Redesigning a nanobody against Periweissella dihydrofolate reductase

Target, Periweissella dihydrofolate reductase: MIKLIWAEAHNHVIADKGDIPWKLPADQQFFKQLTLNHPIVFGRNTLLSFRGRPLPKRTNIVLSHDTKLEVPAGFTLMHSIEEVMAFAKAQNDDLYVIGGKGIYQSFMPYADELIVTEIDADISGDTQMDAIDLDTWQVVNRVVGTVDEKNIYPHIFKTYQRK

Starting nanobody, numbered sequentially: EVQLVESGGGVVQPGGSLRLSCAASGFTISSFYLYWYRQAAGIERELIASIGRDGKTAYVDSVKGRFTISRDNSENTMYLQMNSLRAEDTGLYYCTAERPRRSRFEQDPTEYWGQGTLVTVSS

Predicted starting complex, target first:
Amino acid sequence: MIKLIWAEAHNHVIADKGDIPWKLPADQQFFKQLTLNHPIVFGRNTLLSFRGRPLPKRTNIVLSHDTKLEVPAGFTLMHSIEEVMAFAKAQNDDLYVIGGKGIYQSFMPYADELIVTEIDADISGDTQMDAIDLDTWQVVNRVVGTVDEKNIYPHIFKTYQRK
Amino acid sequence: EVQLVESGGGVVQPGGSLRLSCAASGFTISSFYLYWYRQAAGIERELIASIGRDGKTAYVDSVKGRFTISRDNSENTMYLQMNSLRAEDTGLYYCTAERPRRSRFEQDPTEYWGQGTLVTVSS
């Protein structure tokens, strides 16, 4: 299956100046638990956040049209969505699309699931996901996250599937 | 040397107010996310307030409406205004500065901590 996974605040905010505008460790742990032992795909701008260190126990796929892009050891460069999907199909495994916005948009037509952390906070940012089309997508799972001393924002983990 | 130094802690009556300051040196706070934590005796340190680069704020319910976090990038300082103080607000108050993550999976974010300033609310 092809799964898009992201977190957003109110108004679908996902980033500010290329950065995550909140601290929510429970969401980072949730992301890690879901993606572990599965291939992940992301764009060159997201690659910068890795600081040259691929995520362990995952195939780290960089998607870019730039044939001259060099990636650090431990990353796999691919040049098309078709190439990435063929890889995941050959592995008989779920593919996790982990960003950024342009990569989510490119994979949306092929996605089987959307896994969205909704953060109940008014947080300013310059990058927003489009609203999920509820004529196409329906919520099939909802888990209310625990608010505590490290996770101060109320949050809900939602899974959407195509109708 | 990178340093965060809290000040403004002290002893105050219930219902009183204090203003904590956190001065940064060795880096500029303008691109950092800034936080206040507090630690009561025998309890784990808790995040109570946050402020983003654009001045947007968030609070835990226990301090919402009573505490106000702010930042002054020109003075390289952040503040916590604490009003309507209660005995339960007694503890060590720490300021922190965290470099923004570019993704949910960034492994080793830079985070700076102050030494803490003691706030005691007692009659």
């Amino acid at each position: 299956m092809i799964k898009l996974i992201w977190a957003e605040a109110h108004n679908h905010v996902i980033a500010d100046k290329g950065d995550i505008p909140w601290k929510l460790p429970a969401d980072q742990q949730f992301f890690k638990q879901l993606t572990l032992n599965h291939p992940i795909v992301f764009g060159r701008n997201t690659l910068l956040s890795f600081r040259g260190r691929p995520l362990p126990k995952r195939t780290n796929i960089v998607l870019s049209h730039d044939t001259k892009l060099e990636v650090p050891a431990g990353f796999t460069l691919m040049h098309s969505i078709e190439e990435v999907m063929a890889f995941a199909k050959a592995q008989n495994d779920d593919l996790y699309v982990i960003g950024g916005k342009g990569i989510y948009q490119s994979f949306m037509p092929y996605a089987d699931e959307l896994i969205v952390t909704e953060i109940d906070a008014d947080i300013s940012g310059d990058t927003q996901m489009d609203a999920i089309d509820l004529d196409t997508w329906q919520v099939v799972n909802r888990v209310v996250g625990t608010v505590d001393e490290k996770n101060i924002y109320p949050h809900i983990f939602k899974t959407y599937q195509r109708k | 040397e990178v340093q965060l130094v809290e000040s403004g802690g002290g002893v105050v009556q219930p219902g009183g107010s204090l203003r904590l300051s956190c001065a940064a040196s060795g880096f500029t706070i303008s691109s950092f996310y800034l936080y206040w934590y507090r630690q009561a005796a025998g309890i784990e340190r808790e995040l109570i307030a946050s402020i983003g680069r654009d001045g947007k704020t968030a609070y835990v319910d226990s301090v919402k409406g009573r505490f106000t976090i702010s930042r002054d990038n020109s003075e390289n300082t952040m503040y916590l205004q604490m009003n309507s103080l209660r005995a339960e607000d007694t503890g060590l108050y720490y300021c922190t500065a965290e470099r923004p993550r570019r993704s949910r999976f960034e492994q080793d974010p830079t985070e700076y901590w102050g030494q803490g300033t003691l706030v005691t609310v007692s009659s």

Every structure here was predicted, and every verdict on binding was inferred from those models without any measurement.

1. The first round changed the nanobody at R53E in CDR2 and F105L in CDR3. The starting design had no reliable placement on the target, so neither old residue had known contacts. The pair was predicted to impair binding and was dropped. The variant could not be placed either, leaving no structural explanation.

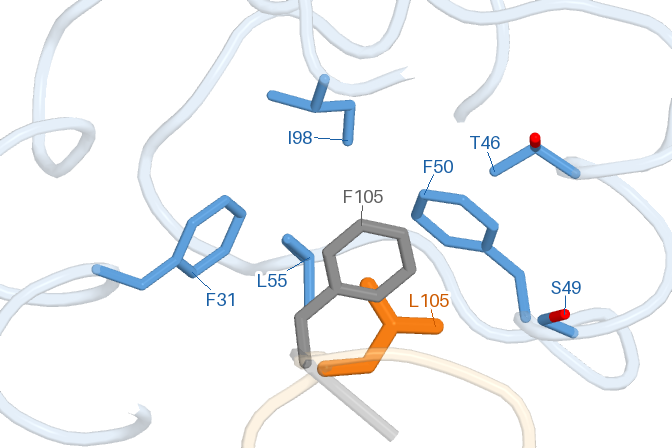
Binder change F105L among target F31, F50 and L55, with the old side chain gray, the new one orange and target residues blue. Here and below, any dashes link polar atoms that lie close in one sampled model; the discussion ignores those that don't recur across predictions.

2. Next came S50G in CDR2 and E98Q in CDR3, removing a hydroxyl and a negative charge whose partners in the starting design were unknown. These changes were also predicted to impair binding. The complex remained too uncertain to show why, and the starting design stayed the parent sequence.

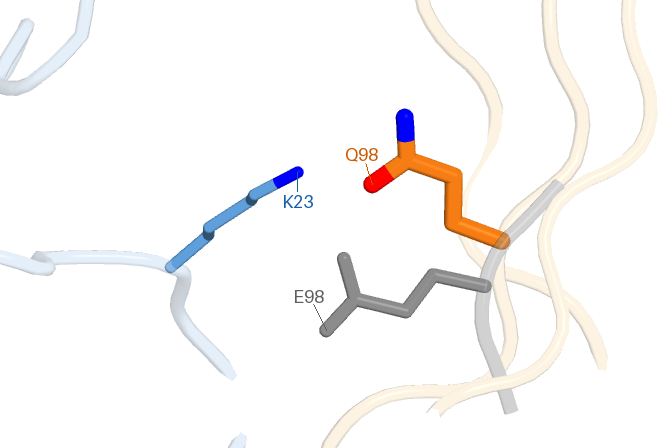
Binder change E98Q beside target K23.

3. R101V and S103T put two beta-branched residues into CDR3, again at positions with no assignable contacts. The prediction was for impaired binding, so neither was kept. With no trustworthy pose, the lost charge could not be separated from any effect on loop shape.

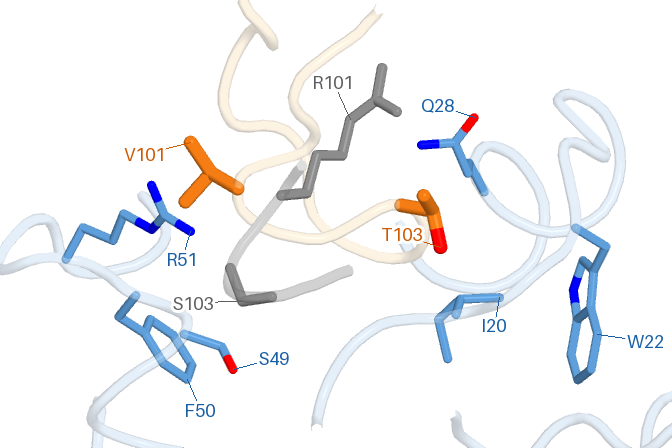
Binder changes R101V and S103T near target I20, Q28 and S49, with the old binder laid onto the new pose.

4. This round combined K56R in CDR2 with F105V in CDR3, still on the starting design with its undefined contacts. Together they were predicted to improve binding, and the variant became the parent sequence. It docked in a credible pose, with binder R56 against target I152 and Y153, and binder V105 among target F31, F50 and L55. A compact hydrophobic side chain may fit that nonpolar patch more easily than a phenyl ring, although this round could not divide the credit between the changes.

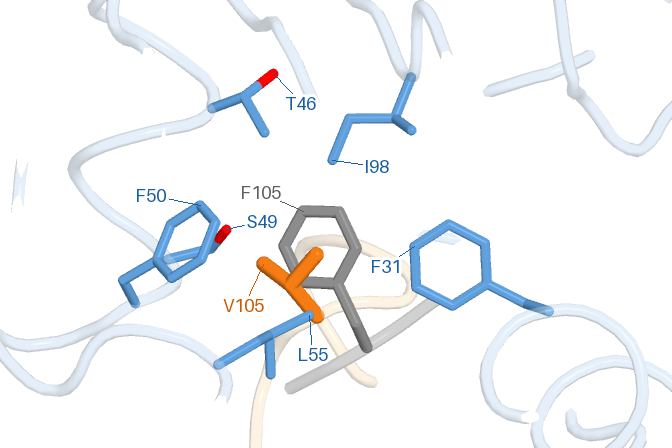
Binder change F105V among target F31, F50, L55 and I98.

5. R53V and S103E came next. Binder R53 had formed a salt bridge with target D16 and rested on P21, while binder S103 had hydrogen-bonded to target S49. Predicted binding was severely impaired, and the changes were discarded. No dependable pose remained. Valine cannot make the salt bridge, and glutamate puts a longer, charged group where a small hydroxyl had served, so either could have been responsible.

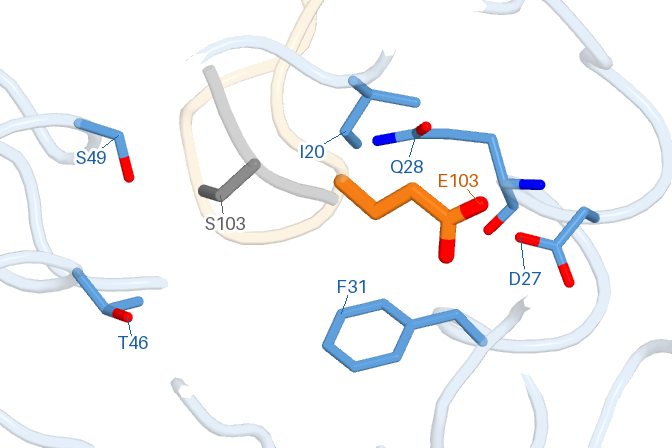
Binder change S103E near target I20, D27 and S49, with the variant laid onto the earlier pose.

6. Three neighbours in CDR3 changed together: V105F, E106D and Q107E. Binder V105 had touched target F31, F50 and L55, and binder E106 had paired with target R51. Binder Q107 had hydrogen-bonded with target R53 and leaned on L55. The set was predicted to impair binding, and the parent sequence stood. The placement became uncertain, as in every earlier design carrying F105. That fits a preference for valine there, though the other two changes clouded the comparison.

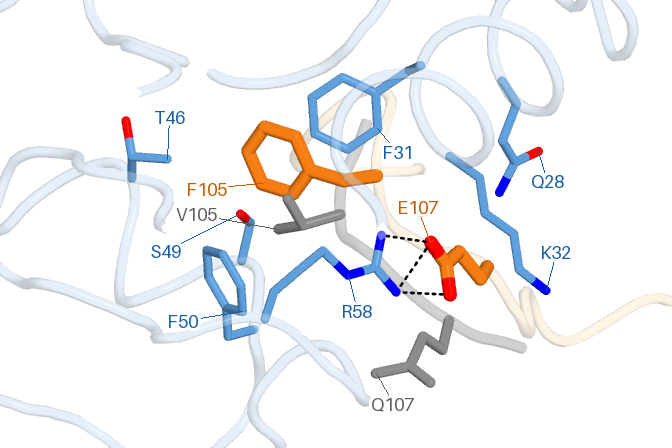
Binder changes V105F and Q107E near target F31, K32, F50 and R58.

7. In CDR2, G52A added a methyl group and R56K restored the original lysine. Binder G52 had only grazed target I152 and Y153, while binder R56 had lain against both. Predicted binding was essentially unchanged, and the parent sequence was retained. Both new residues kept those contacts, although binder D54 stopped packing against target Y153. Either long, basic side chain seemed acceptable at 56, which pointed indirectly to F105V as the more useful change in round 4.

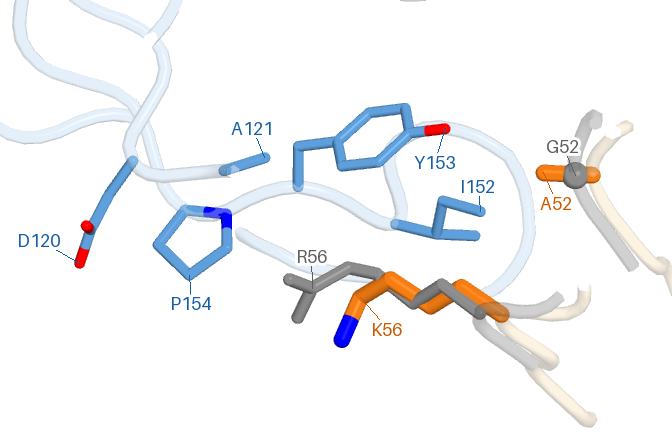
Binder changes R56K and G52A near target D120, I152 and Y153.

8. S50V was paired with R104F. Binder S50 had hydrogen-bonded to the backbone of target E149. Binder R104, in CDR3, had lain against target W6 and F31, formed a salt bridge with D27 and bonded to Q28 through its own backbone. This pair was predicted to impair binding greatly and was rejected. The nanobody no longer had a clear position. Phenylalanine might suit the aromatic neighbours but cannot balance target D27, and valine has no hydroxyl, so two polar anchors were probably lost at once.

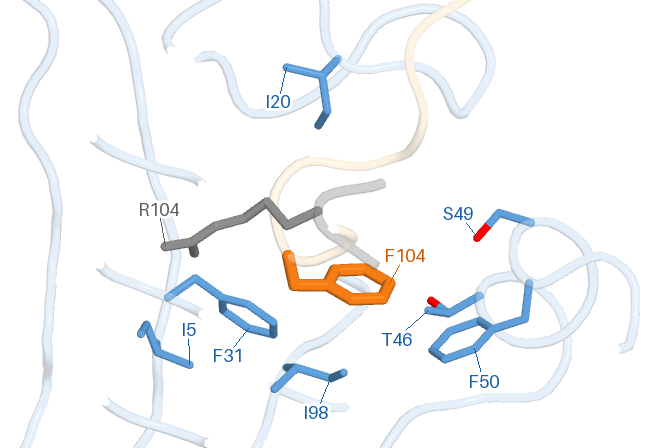
Binder change R104F among target I5, I20, F31 and F50.

9. E106D and Q107E returned, this time with S103A. The old binder residues had engaged target S49 (from S103), R51 (from E106), and R53 and L55 (from Q107). Impaired binding was again the prediction, and nothing was carried forward. Binder A103 only brushed target I20, binder D106 turned toward target K32 and R58, and binder E107 found no stable partner. Binder R102 gained a salt bridge to target D19, but V105 lost target F31 and D108 lost its bridge to target R53. CDR3 appeared to have shifted, perhaps because hydrogen bonds that positioned it were gone.

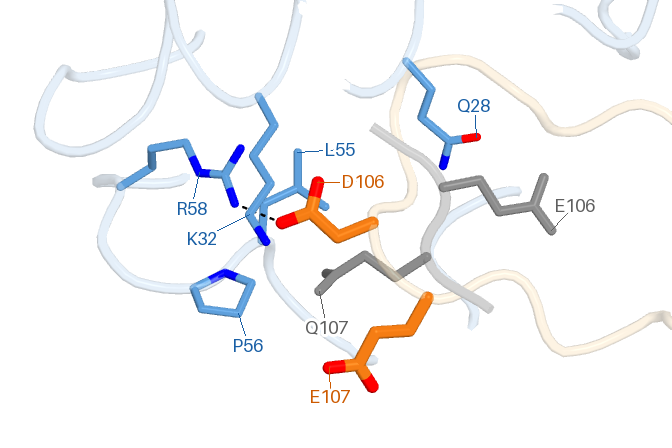
Binder changes E106D and Q107E near target K32, L55 and R58, with the old binder laid onto the new pose.

10. R101H, R104V and E106Q replaced three charged CDR3 residues. Binder R101 had shared a main-chain hydrogen bond with target I20, touched Q28 and sat near the like charge of K23. Binder R104 and E106 had formed salt bridges with target D27 and R51, respectively. The trio was predicted to impair binding sharply and was set aside. No reliable contacts could be read. Any relief of repulsion near target K23 was presumably outweighed by removing both bridges and shortening the side chain that had reached target W6 and F31.

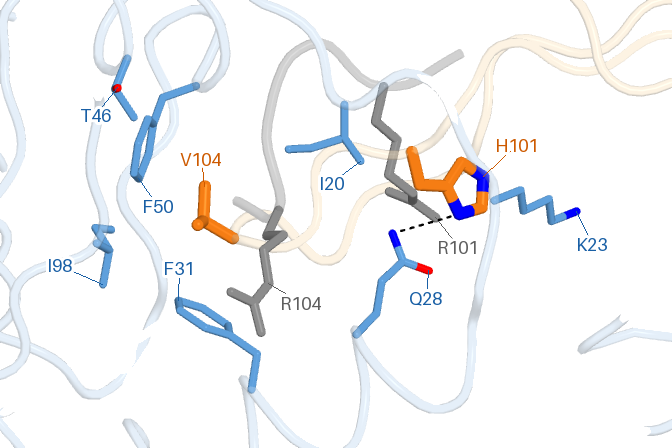
Binder changes R104V and R101H near target I20, K23, Q28 and F31.

11. Y33F in CDR1 was combined with E106D and D108N in CDR3. Binder Y33 had hydrogen-bonded to the backbone of target P21, W22 and K23 while resting on the last two. Binder E106 and D108 had paired with target R51 and R53, respectively. The combination was predicted to improve binding greatly and became the parent sequence. Binder F33 lay against target P21, W22 and K23, binder D106 kept the bridge to target R51, and binder N108 just grazed that arginine. In CDR2, D54 gained contact with target I123, and R56 bonded to the backbone of target D120. Nonpolar packing at 33 and a better seated CDR2 may have helped. However, no change was isolated and several polar contacts disappeared, so the contacts did not fully explain the size of the gain.

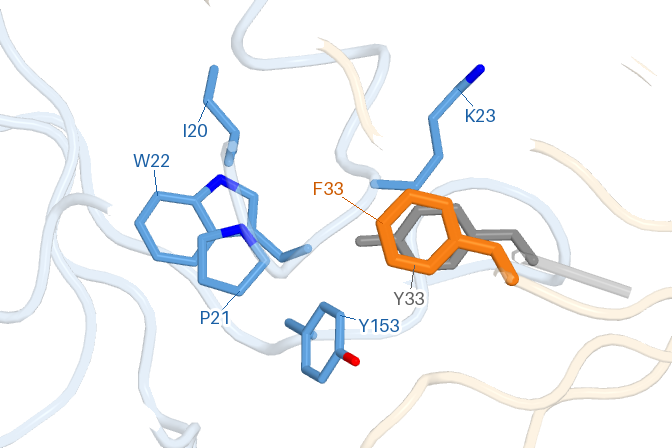
Binder change Y33F beside target P21, W22 and K23.

12. The next changes were S50D, D106K and N108H. Binder S50 had bonded to the backbone of target E149, while binder D106 had paired with target R51 and binder N108 had skimmed it. Modelled binding was heavily impaired, so the parent sequence stayed. The pose became unreliable. Repulsion was a plausible cause, since the old pose would put an acid near target E149 and a lysine near target R51.

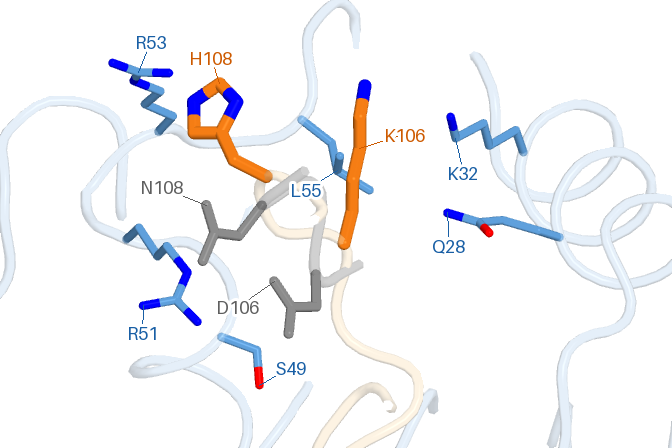
Binder changes D106K and N108H near target K32, R51 and R53, with the variant laid onto the earlier pose.

13. Y59K in CDR2 accompanied S103W in CDR3. Binder Y59 had made only glancing contact with target E149, and binder S103 had hydrogen-bonded to target S49. The two were predicted to impair binding severely and were dropped. Binder K59 remained marginal, W103 pressed against target T46, S49 and I98, and binder R104 picked up target I20. The extra packing may not have paid for the lost hydrogen bond and the bulk of tryptophan, though a cost from Y59K could not be excluded.

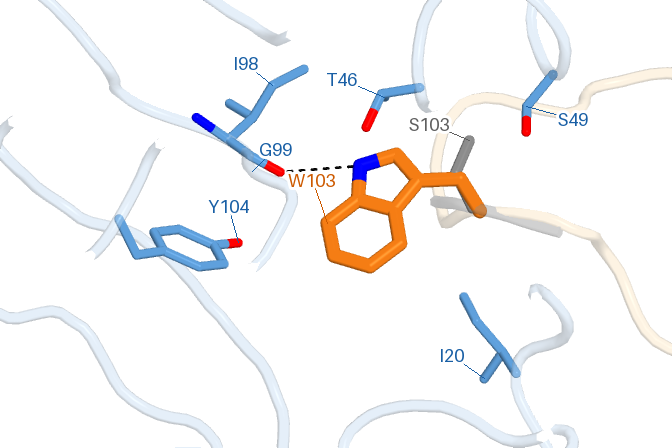
Binder change S103W among target I20, T46, S49 and I98.

14. R101P and S103A followed. Binder R101 had made its main-chain bond to target I20, close to K23, and binder S103 had held target S49. A large impairment of binding was predicted, and both were rejected. Binder P101 kept the main-chain bond and touched target Q28, whereas A103 only skimmed target I20, Q28 and S49. Binder Y37 and E98 gained polar contacts with target K150, but binder F33, R53 and D54 lost target P21, D16 and I123, respectively. A stiffer loop or the missing hydroxyl may have tilted the whole nanobody.

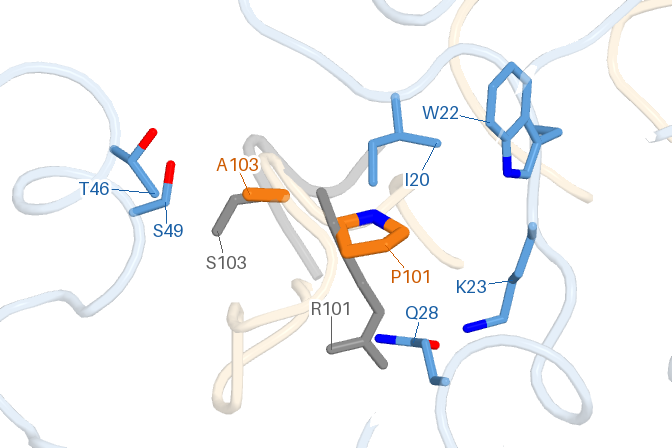
Binder changes R101P and S103A near target I20, K23, Q28 and S49.

15. S50L and D54E lengthened two CDR2 side chains. Binder S50 had bonded to the backbone of target E149, and binder D54 had touched target I123 and hydrogen-bonded to Y153. This was predicted to impair binding, and the parent sequence was kept. Binder E54 preserved the aspartate's contacts, while L50 traded the hydrogen bond for contact with target I152. The binder's framework residue L47 left target E149 and K150, and binder R56 lost its bond to target D120. That made leucine the likelier cause, possibly by pushing this face away from the target.

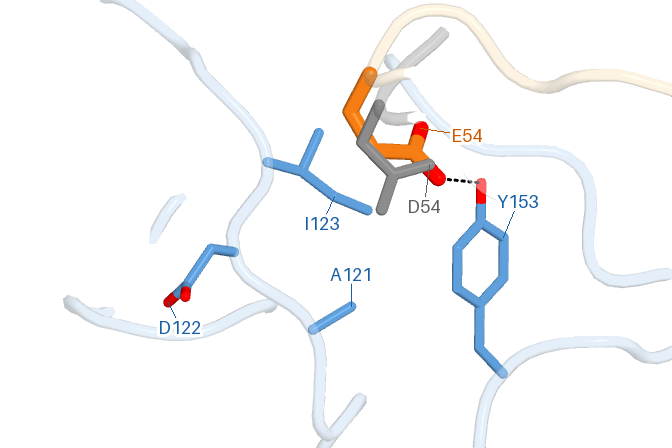
Binder change D54E beside target D122, I123 and Y153.

16. D54Y, R56W and R102F replaced charged residues with aromatic ones. Binder D54 had contacted target I123 and Y153, binder R56 had contacted target D120, I152 and Y153, and binder R102 in CDR3 had formed a salt bridge with target D19. The changes were predicted to impair binding badly and were not kept. The complex could no longer be modelled with confidence. The rings may have crowded CDR2 while removing useful polar contacts, but their separate effects were unknown.

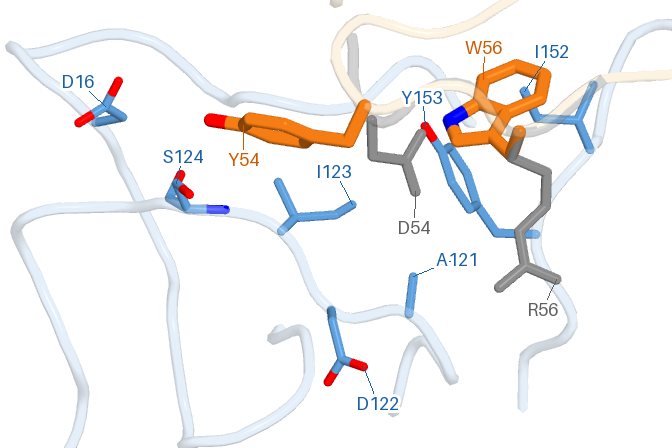
Binder changes R56W and D54Y near target I123, I152 and Y153, with the variant laid onto the earlier pose.

The best design came from round 11 and carried Y33F, K56R, F105V, E106D and D108N. It had a confidently modelled interface and was predicted to bind far better than the start.

Final nanobody: EVQLVESGGGVVQPGGSLRLSCAASGFTISSFFLYWYRQAAGIERELIASIGRDGRTAYVDSVKGRFTISRDNSENTMYLQMNSLRAEDTGLYYCTAERPRRSRVDQNPTEYWGQGTLVTVSS

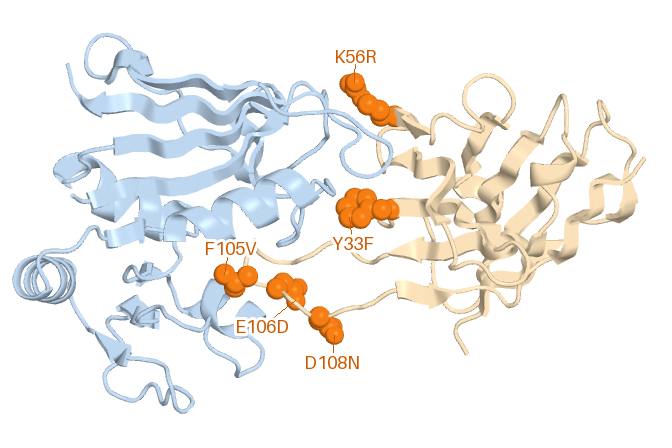
The whole final complex, with the target pale blue, the binder pale orange and side chains that differ from the start as orange spheres.

Against this target, the predictions favored a CDR3 with matched charges and compact side chains at 103 and 105. Binder R104 paired with target D27 beside W6 and F31, R102 met target D19, and an acid at 106 met target R51. Valine at 105 suited the patch formed by target F31, F50 and L55, while binder S103 bonded to target S49 and the backbone of binder R101 to target I20. Every variant that replaced S103 or R104 fared worse, though always alongside other changes.

Outside CDR3, the models favored phenylalanine at 33 against target P21 to K23, serine at 50 for the backbone of target E149, and arginine at 53 for target D16. Near target Y153, they favored an acid at 54 and a long, basic residue at 56. They disfavored combinations that put bulk at 50, 103 or 105, swapped charged anchors for hydrophobic residues, or set a positive charge opposite target R51.